# Editing a minibinder against an SRPBCC family protein

The target is an SRPBCC family protein from an unclassified Phenylobacterium, and the sequence shown may be one domain of it. The binding site consists mostly of loops, flanked by strands and helices, and mixes aromatic rings, prolines and acidic side chains.

Target sequence: MAQHVEPVELTVTVAALPDRAFDLFQARFGDWWPSDYTFNGADGGAPAFIGIGGAEGELCTELGPHGFRVDWGRTLTFHAGAHLVFLWQIAPDSTPQPNPDLASIVEVRFAPAGAATAVTLTHRAFERHGEGAEDYRAEMVSEYGWPLLLERYRAFVAANP

Starting minibinder, 63 residues: MLFDLDPEAYRIIYRIRTDPDLTEAELEAGVAEVRELEKGMTPSRRFRAKGWLKWAMEVFAAR

Here is the predicted structure of the unmutated complex.
């Protein structure tokens, strides 16, 4: 096992009940995920589709124009309204990693907070990526990583109650 | 991109990955062009360009 890399953990409170917050995170992923944070969108384009697998064992995929497909993860836990876990199969050099043993793990928990939901995202096991894992963690916790991504999600939920 | 990838290298590599009619000569020319671009890249961008190029070439090799 490579040297341990500390997880990233962030919580945002979103203006929806847990079932809705979960659905908007998972089923509407492509509606809030930035297009320039995609394999097909980096040069000003956009994927035709990007999404997290909707059941345990299903792939997280991105589909570009004309049938180009990239698999970037796999759903491990799908407990609607409560708990979503998926493999993060994107290597430190930003390329897809087909070997699940070299993937990090993203875990998202949805907890009631009155009429809202506390959504806690933990990105862990960065050391599985190998070379570049510590810098990768630093990028994902930076202002352009998960903080930006979760703020986009929070704003999307607020606009789609 | 998720991480700082050189835009010109991206366009060349994306074509290598996605063009089903790419010839061996076009592949060699694209690889040479990316290698030349690498000389002016930061270490971070070069790391990503090398990984992306390797990834794109796996599709061509599988043809």
């Amino acid at each position: 096992m490579a040297q341990h890399v500390e997880p990233v953990e962030l919580t945002v409170t979103v203006a929806a009940l847990p079932d809705r917050a979960f659905d908007l995170f998972q089923a509407r992923f492509g509606d809030w995920w930035p297009s320039d944070y995609t394999f097909n969108g980096a040069d000003g384009g956009a994927p035709a589709f990007i999404g997290i697998g909707g059941a345990e064992g299903e792939l997280c995929t991105e589909l570009g124009p004309h049938g180009f497909r990239v698999d970037w993860g796999r759903t491990l836990t799908f407990h609607a309204g409560a708990h979503l876990v998926f493999l993060w199969q994107i290597a430190p050099d930003s390329t897809p990693q087909p070997n699940p043993d070299l993937a990090s793990i993203v875990e998202v928990r949805f907890a009631p907070a009155g009429a809202a939901t506390a959504v806690t995202l933990t990105h862990r096991a960065f050391e599985r990526h190998g070379e570049g894992a510590e810098d990768y963690r630093a990028e994902m916790v930076s202002e352009y990583g998960w903080p930006l991504l979760l703020e986009r999600y929070r704003a999307f939920v607020a606009a789609n109650p | 991109m998720l991480f700082d990838l050189d835009p010109e290298a991206y366009r060349i590599i994306y074509r290598i990955r996605t063009d089903p009619d790419l010839t061996e000569a076009e592949l060699e020319a694209g690889v040479a062009e990316v290698r030349e671009l690498e000389k002016g890249m930061t270490p971070s961008r070069r790391f990503r360009a090398k990984g992306w190029l390797k990834w794109a070439m796996e599709v061509f090799a599988a043809r």

The binder meets this site with its N-terminal loop, helix 1 and helix 3. Each round makes one edit to the baseline, the best design so far. All structures and binding changes here are computed, and none has been checked by experiment.

## 1. F47→R

Binder F47, in helix 3, rests against target P92 and D93. Would arginine suit that acidic neighbor better?

Prediction: Computed binding goes down, and the binder cannot be placed reliably. A positive charge apparently does not make up for losing the ring against proline.

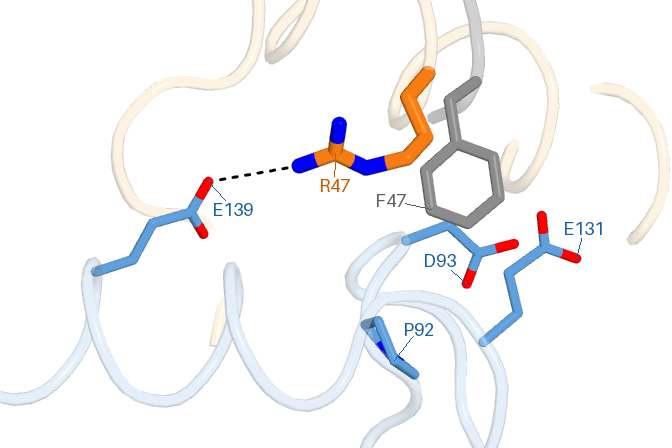
F47→R near target P92, D93, E131 and E139, with the old side chain gray, the new one orange and target residues blue. These views use one predicted model apiece and draw its polar contacts as dashes; only those that persist from model to model count as bonds in the text.

## 2. G51→H

Binder G51, a helical turn along, only grazes target D93 and T95. What happens when it gains a histidine side chain?

Prediction: The variant underperforms in silico, with no dependable binding mode. The helix may lie too close to the target loop to admit a ring.

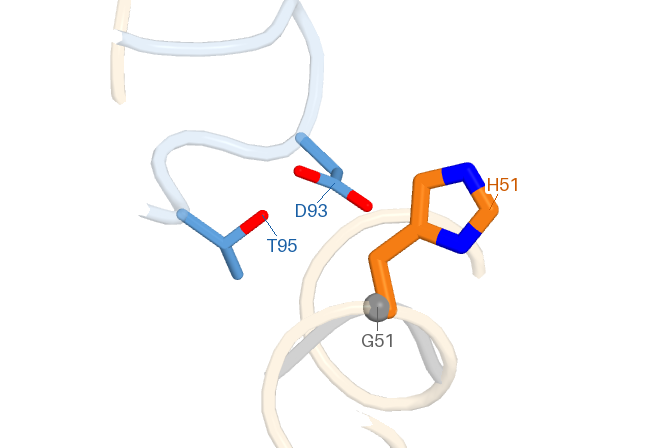
G51→H laid onto the baseline pose, with target D93 and T95.

## 3. Y14→L

In helix 1, binder Y14 hydrogen-bonds to target N40 and touches F68. How does nonpolar leucine compare?

Prediction: Computed binding is about level, so tyrosine stays. Leucine keeps the F68 contact but not the hydrogen bond, and binder R17 loses touch with F68. The bond to N40 seems dispensable.

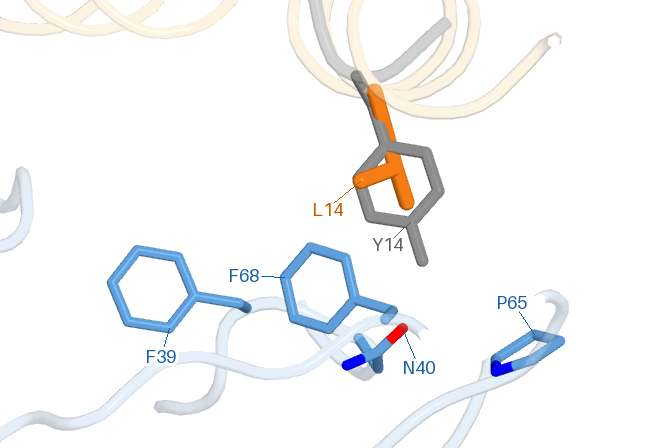
Y14→L with target F39, N40, P65 and F68.

## 4. W55→Y

Binder W55, in helix 3, spans target F68, V70, T95 and P96. What does a smaller aromatic do here?

Prediction: The edit is predicted to be tolerated, but is not kept. Tyrosine reaches only T95 and P96. Shifts elsewhere, including a new hydrogen bond from binder R17 to the target F39 backbone, may offset the lost packing.

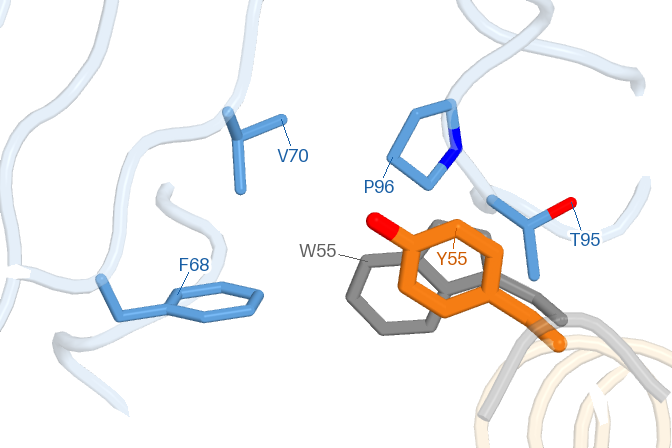
W55→Y with target F68, V70, T95 and P96.

## 5. L2→V

Binder L2, in the N-terminal loop, leans on target Y37. What follows from shortening it to valine?

Prediction: Computed binding goes up, and V2 enters the baseline. Valine still meets Y37, while binder R48 gains a hydrogen bond to the target P92 backbone. Branching near the backbone may steady the loop, though the local contacts do not explain the gain.

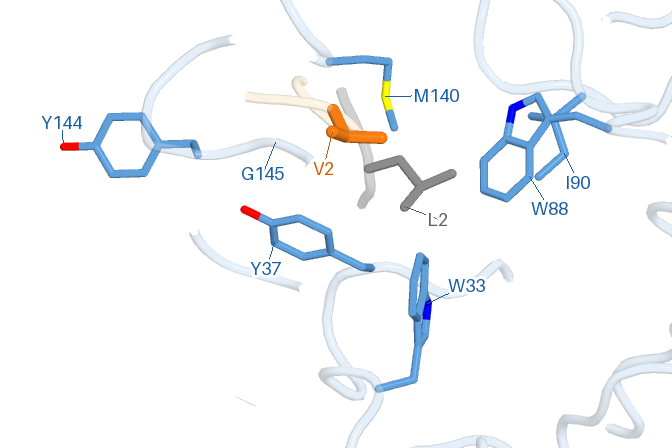
L2→V with target W33, Y37, W88, I90, M140, Y144 and G145.

## 6. R17→E

Binder R17, in helix 1, now hydrogen-bonds to target N40 and the F39 backbone, and lies against F68. What if its charge is reversed?

Prediction: Computed binding drops sharply, leaving no trustworthy pose. Glutamate cannot donate hydrogen bonds as arginine does, and its carboxylate is probably a poor neighbor for F68.

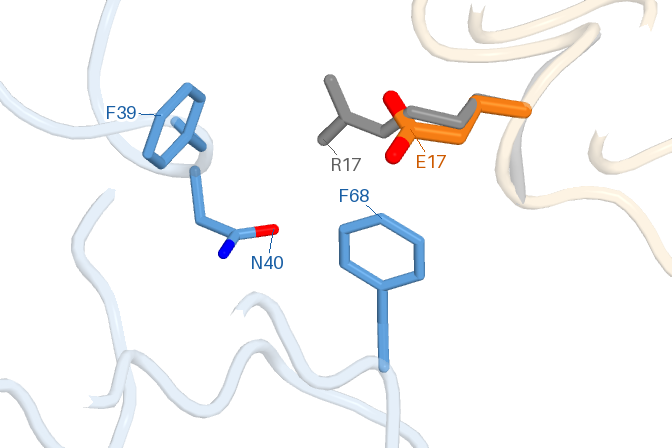
R17→E laid onto the baseline pose, with target F39, N40 and F68.

## 7. F47→K

Can lysine, with its flexible chain and charged tip, stand in for binder F47 against target P92 and D93?

Prediction: The edit is predicted to be severely damaging, and the binder's placement is uncertain. As with arginine, the inference is that this spot prefers a flat, nonpolar surface to a charge.

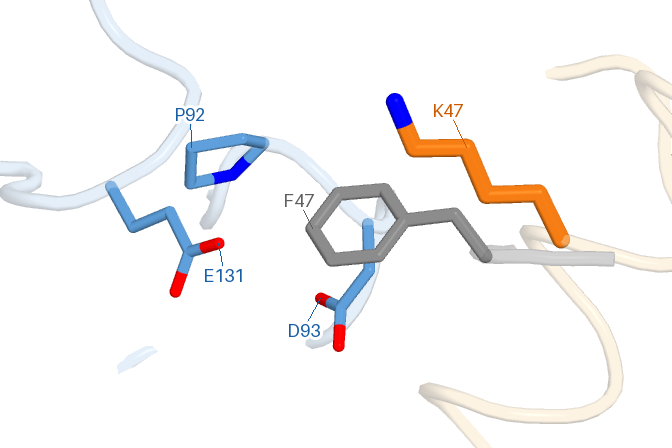
F47→K with target P92, D93 and E131.

## 8. G51→Y

Binder G51 makes only faint contact with target D93 and T95. How does tyrosine's broad face fare there?

Prediction: It underperforms by a wide margin in silico, and no convincing complex emerges. Crowding against the target loop is the likely cause.

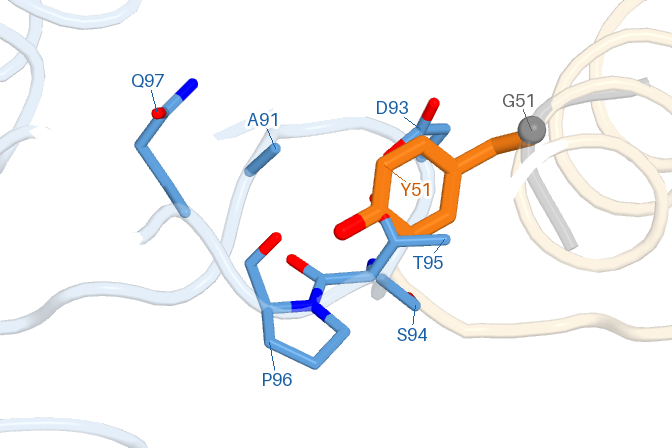
G51→Y laid onto the baseline pose, with target A91, D93, S94, T95, P96 and Q97.

## 9. R11→K

Binder R11, in helix 1, sits against target D43 and forms a salt bridge with it. Does it matter which side chain carries the charge?

Prediction: Computed binding is essentially unchanged, and arginine stays. Lysine touches D43 without the salt bridge, and binder R48 loses its bond to target P92. This bridge appears to contribute little.

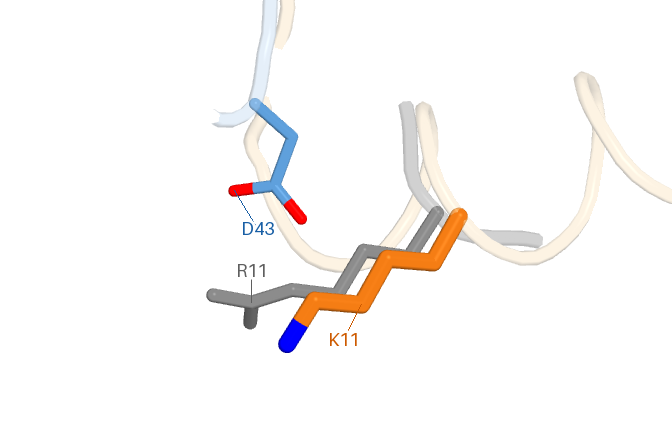
R11→K with target D43.

## 10. F3→W

In the N-terminal loop, binder F3 contacts target T38 and S94. What does a larger ring system bring?

Prediction: Computed binding goes far down, with no well-defined pose. The indole may be too bulky to fit between these target loops.

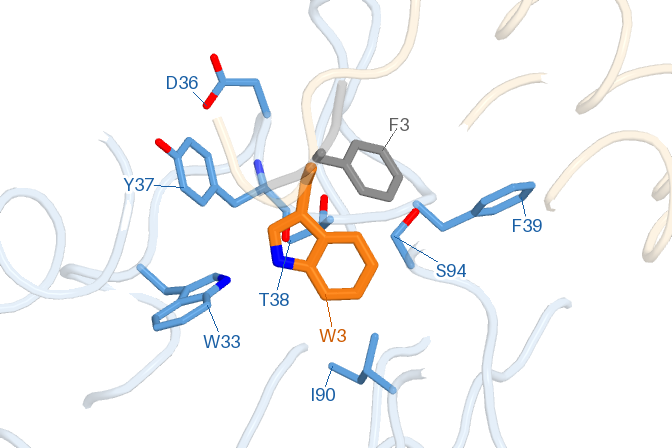
F3→W with target W33, D36, Y37, T38, F39, I90 and S94.

## 11. G51→T

Threonine is smaller than the rings tried at binder G51, which skims target D93 and T95. Does that change the answer?

Prediction: This edit is also predicted to be damaging, heavily so, and the binder finds no reliable position. Even a compact, branched side chain seems to need too much room.

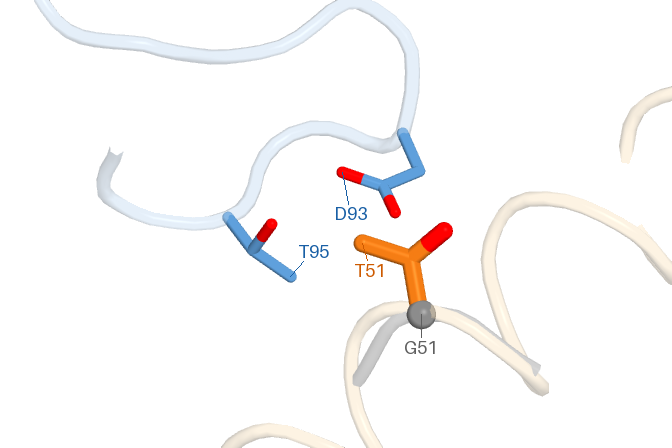
G51→T laid onto the baseline pose, with target D93 and T95.

## 12. F47→Y

Tyrosine keeps the ring that binder F47 lays against target P92 and D93. What difference does one hydroxyl make?

Prediction: Computed binding falls steeply, and the pose is in doubt. A ring alone is evidently not enough. All three replacements add a polar or charged tip and extra length, either of which may be unwelcome.

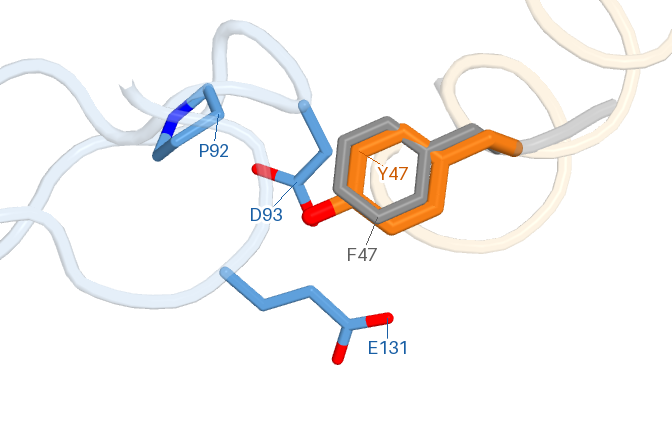
F47→Y with target P92, D93 and E131.

## 13. G51→Q

Glutamine can bend and form hydrogen bonds. Can it build on the slight contact between binder G51 and target D93 and T95?

Prediction: The variant badly underperforms in silico, without a credible binding mode. Flexibility apparently does not relieve the crowding.

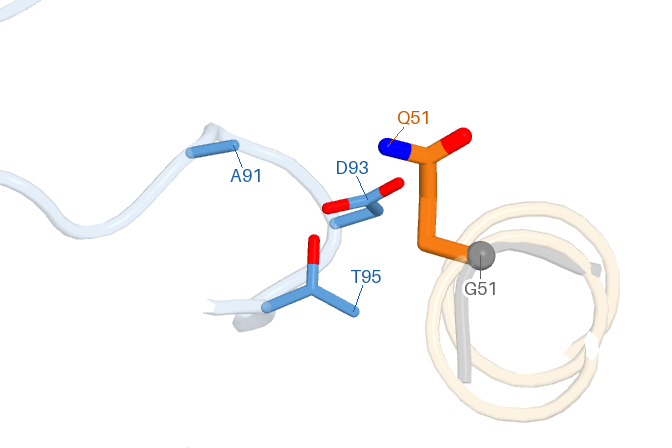
G51→Q laid onto the baseline pose, with target A91, D93 and T95.

## 14. Y14→H

In the current baseline, binder Y14 both touches and hydrogen-bonds to target N40. How does a smaller polar ring compare?

Prediction: The edit is predicted to be advantageous, and H14 joins V2 in the baseline. Histidine only brushes target F39 and N40, so the contacts leave the improvement unexplained.

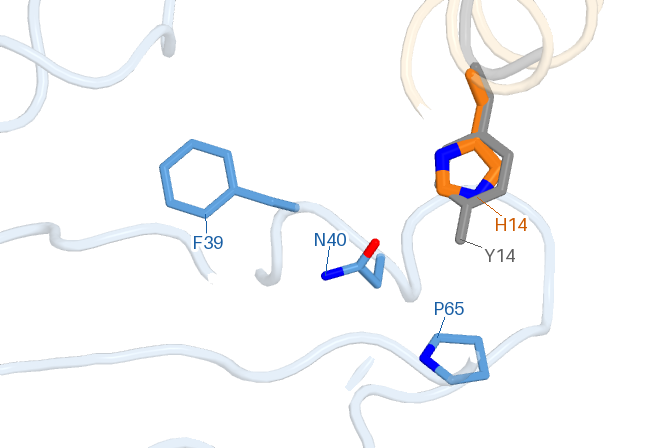
Y14→H with target F39, N40 and P65.

## 15. W52→D

Binder W52, in helix 3, nestles against target F39, S94 and T95 and hydrogen-bonds to the D93 and S94 backbone. Can aspartate serve here?

Prediction: Computed binding goes down sharply, and the complex cannot be modelled with confidence. The edit probably removes a broad packing surface while putting a negative charge near target D93.

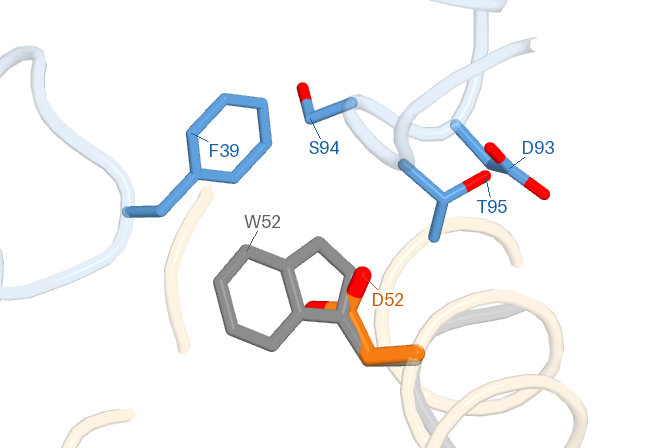
W52→D laid onto the baseline pose, with target F39, D93, S94 and T95.

## 16. R17→L

Binder R17 still hydrogen-bonds to target N40 and the F39 backbone while touching F68. What happens with a plain hydrocarbon side chain?

Prediction: Leucine strongly outperforms arginine in silico and is carried forward. It keeps only the F68 contact. Elsewhere, binder V2 gains a backbone-to-backbone hydrogen bond with target Y37 and contacts with T38 and S94, while binder F3 leaves Y37 and binder W52 loses its bond to target D93. A nonpolar partner for F68 may be worth more than arginine's hydrogen bonds, which come at the cost of stripping water from a charge.

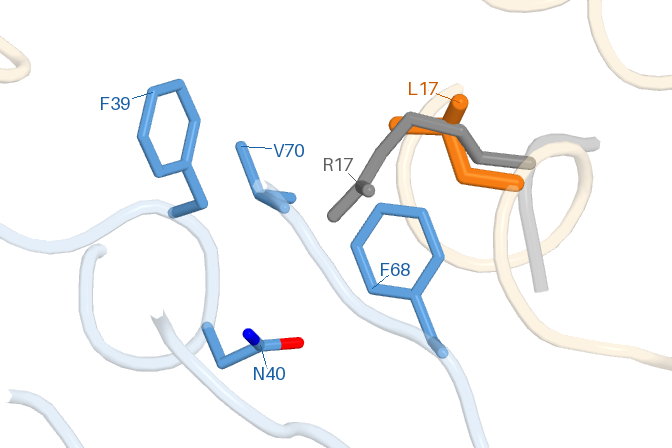
R17→L with target F39, N40, F68 and V70.

## 17. G51→N

Binder G51 remains just within reach of target D93 and T95. How does the new baseline take an asparagine there?

Prediction: The edit is predicted to be very damaging. Asparagine does contact D93, but binder M1 loses target M140, and binder V2 loses its bond to Y37 and its contact with S94. The added bulk may nudge the binder out of position.

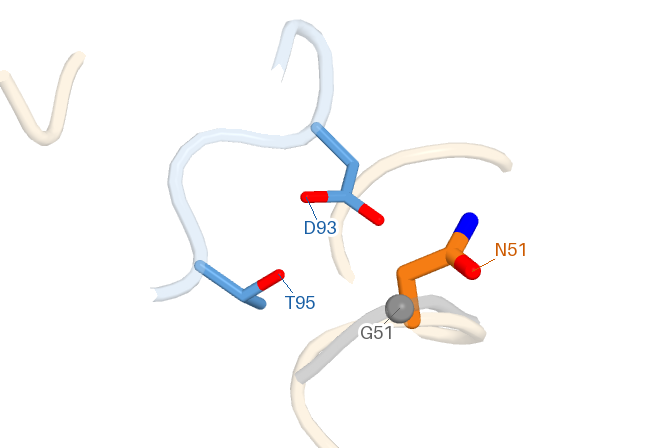
G51→N with target D93 and T95.

## 18. L17→V

Binder L17 rests on target F68. Does trimming leucine to valine act as it does at position 2?

Prediction: Computed binding goes down steeply. Valine still touches F68, and binder W52 regains its bond to target D93. However, binder H14 loses target P65, and binder V2 loses its Y37 bond and S94 contact. Leucine's longer reach and better helix propensity may both matter.

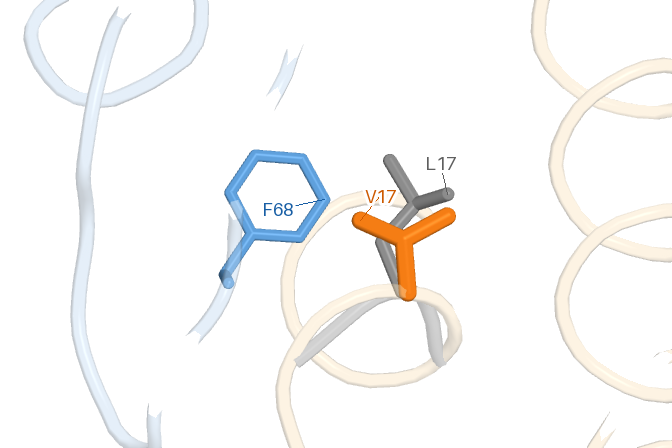
L17→V with target F68.

## 19. R48→A

Binder R48, in helix 3, forms a salt bridge with target E139, hydrogen-bonds to S94 and the P92 backbone, and touches D93. What does cutting it back to alanine do?

Prediction: The variant underperforms in silico, so arginine stays. Alanine scarcely reaches D93, and binder V2 again loses its Y37 bond and S94 contact. Arginine's polar network likely helps seat the binder.

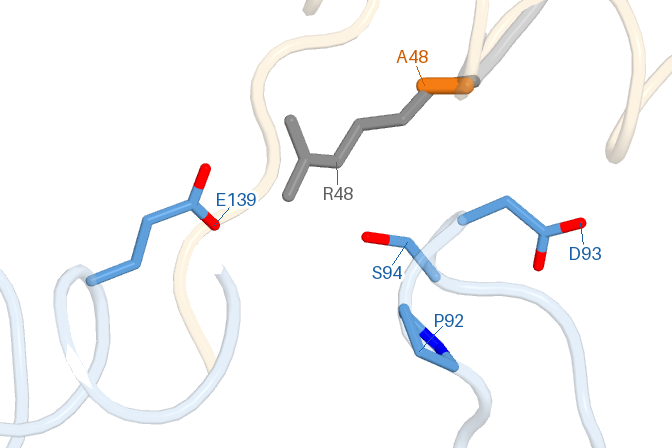
R48→A with target P92, D93, S94 and E139.

## What this target wants from a binder

The best design carries L2→V + Y14→H + R17→L, and its computed binding is far above that of the start, with a confidently modelled interface.

Final sequence: MVFDLDPEAYRIIHRILTDPDLTEAELEAGVAEVRELEKGMTPSRRFRAKGWLKWAMEVFAAR

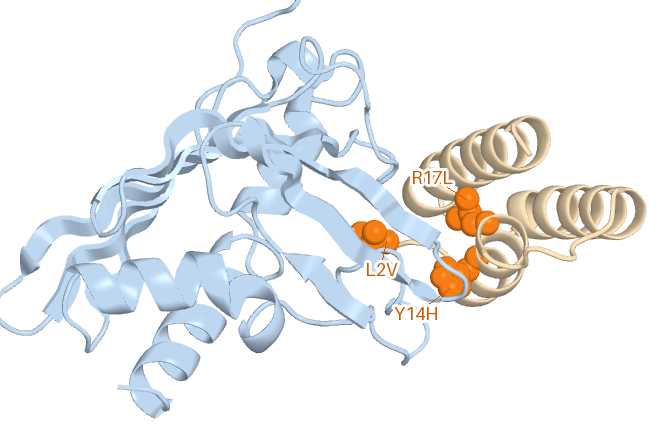
The final complex, with the target pale blue, the binder pale orange and the side chains from L2→V + Y14→H + R17→L as orange spheres.

On binder helix 3, the predictions favor a close fit to the target loop from P92 to P96. That means phenylalanine at 47, arginine at 48 reaching target E139, glycine at 51 and tryptophan at 52. Position 55 accepts tryptophan or tyrosine.

On helix 1, they favor leucine at 17 against target F68, and histidine at 14, which in the final model hydrogen-bonds to target N40 and touches P65. Either arginine or lysine serves at 11, beside target D43. In the N-terminal loop, they favor valine at 2 alongside target Y37, and phenylalanine at 3.

The predictions disfavor every side chain tried at binder position 51, a polar or charged tip at 47, acids at 17 or 52, shortening to valine at 17 or alanine at 48, and the extra bulk of tryptophan at 3.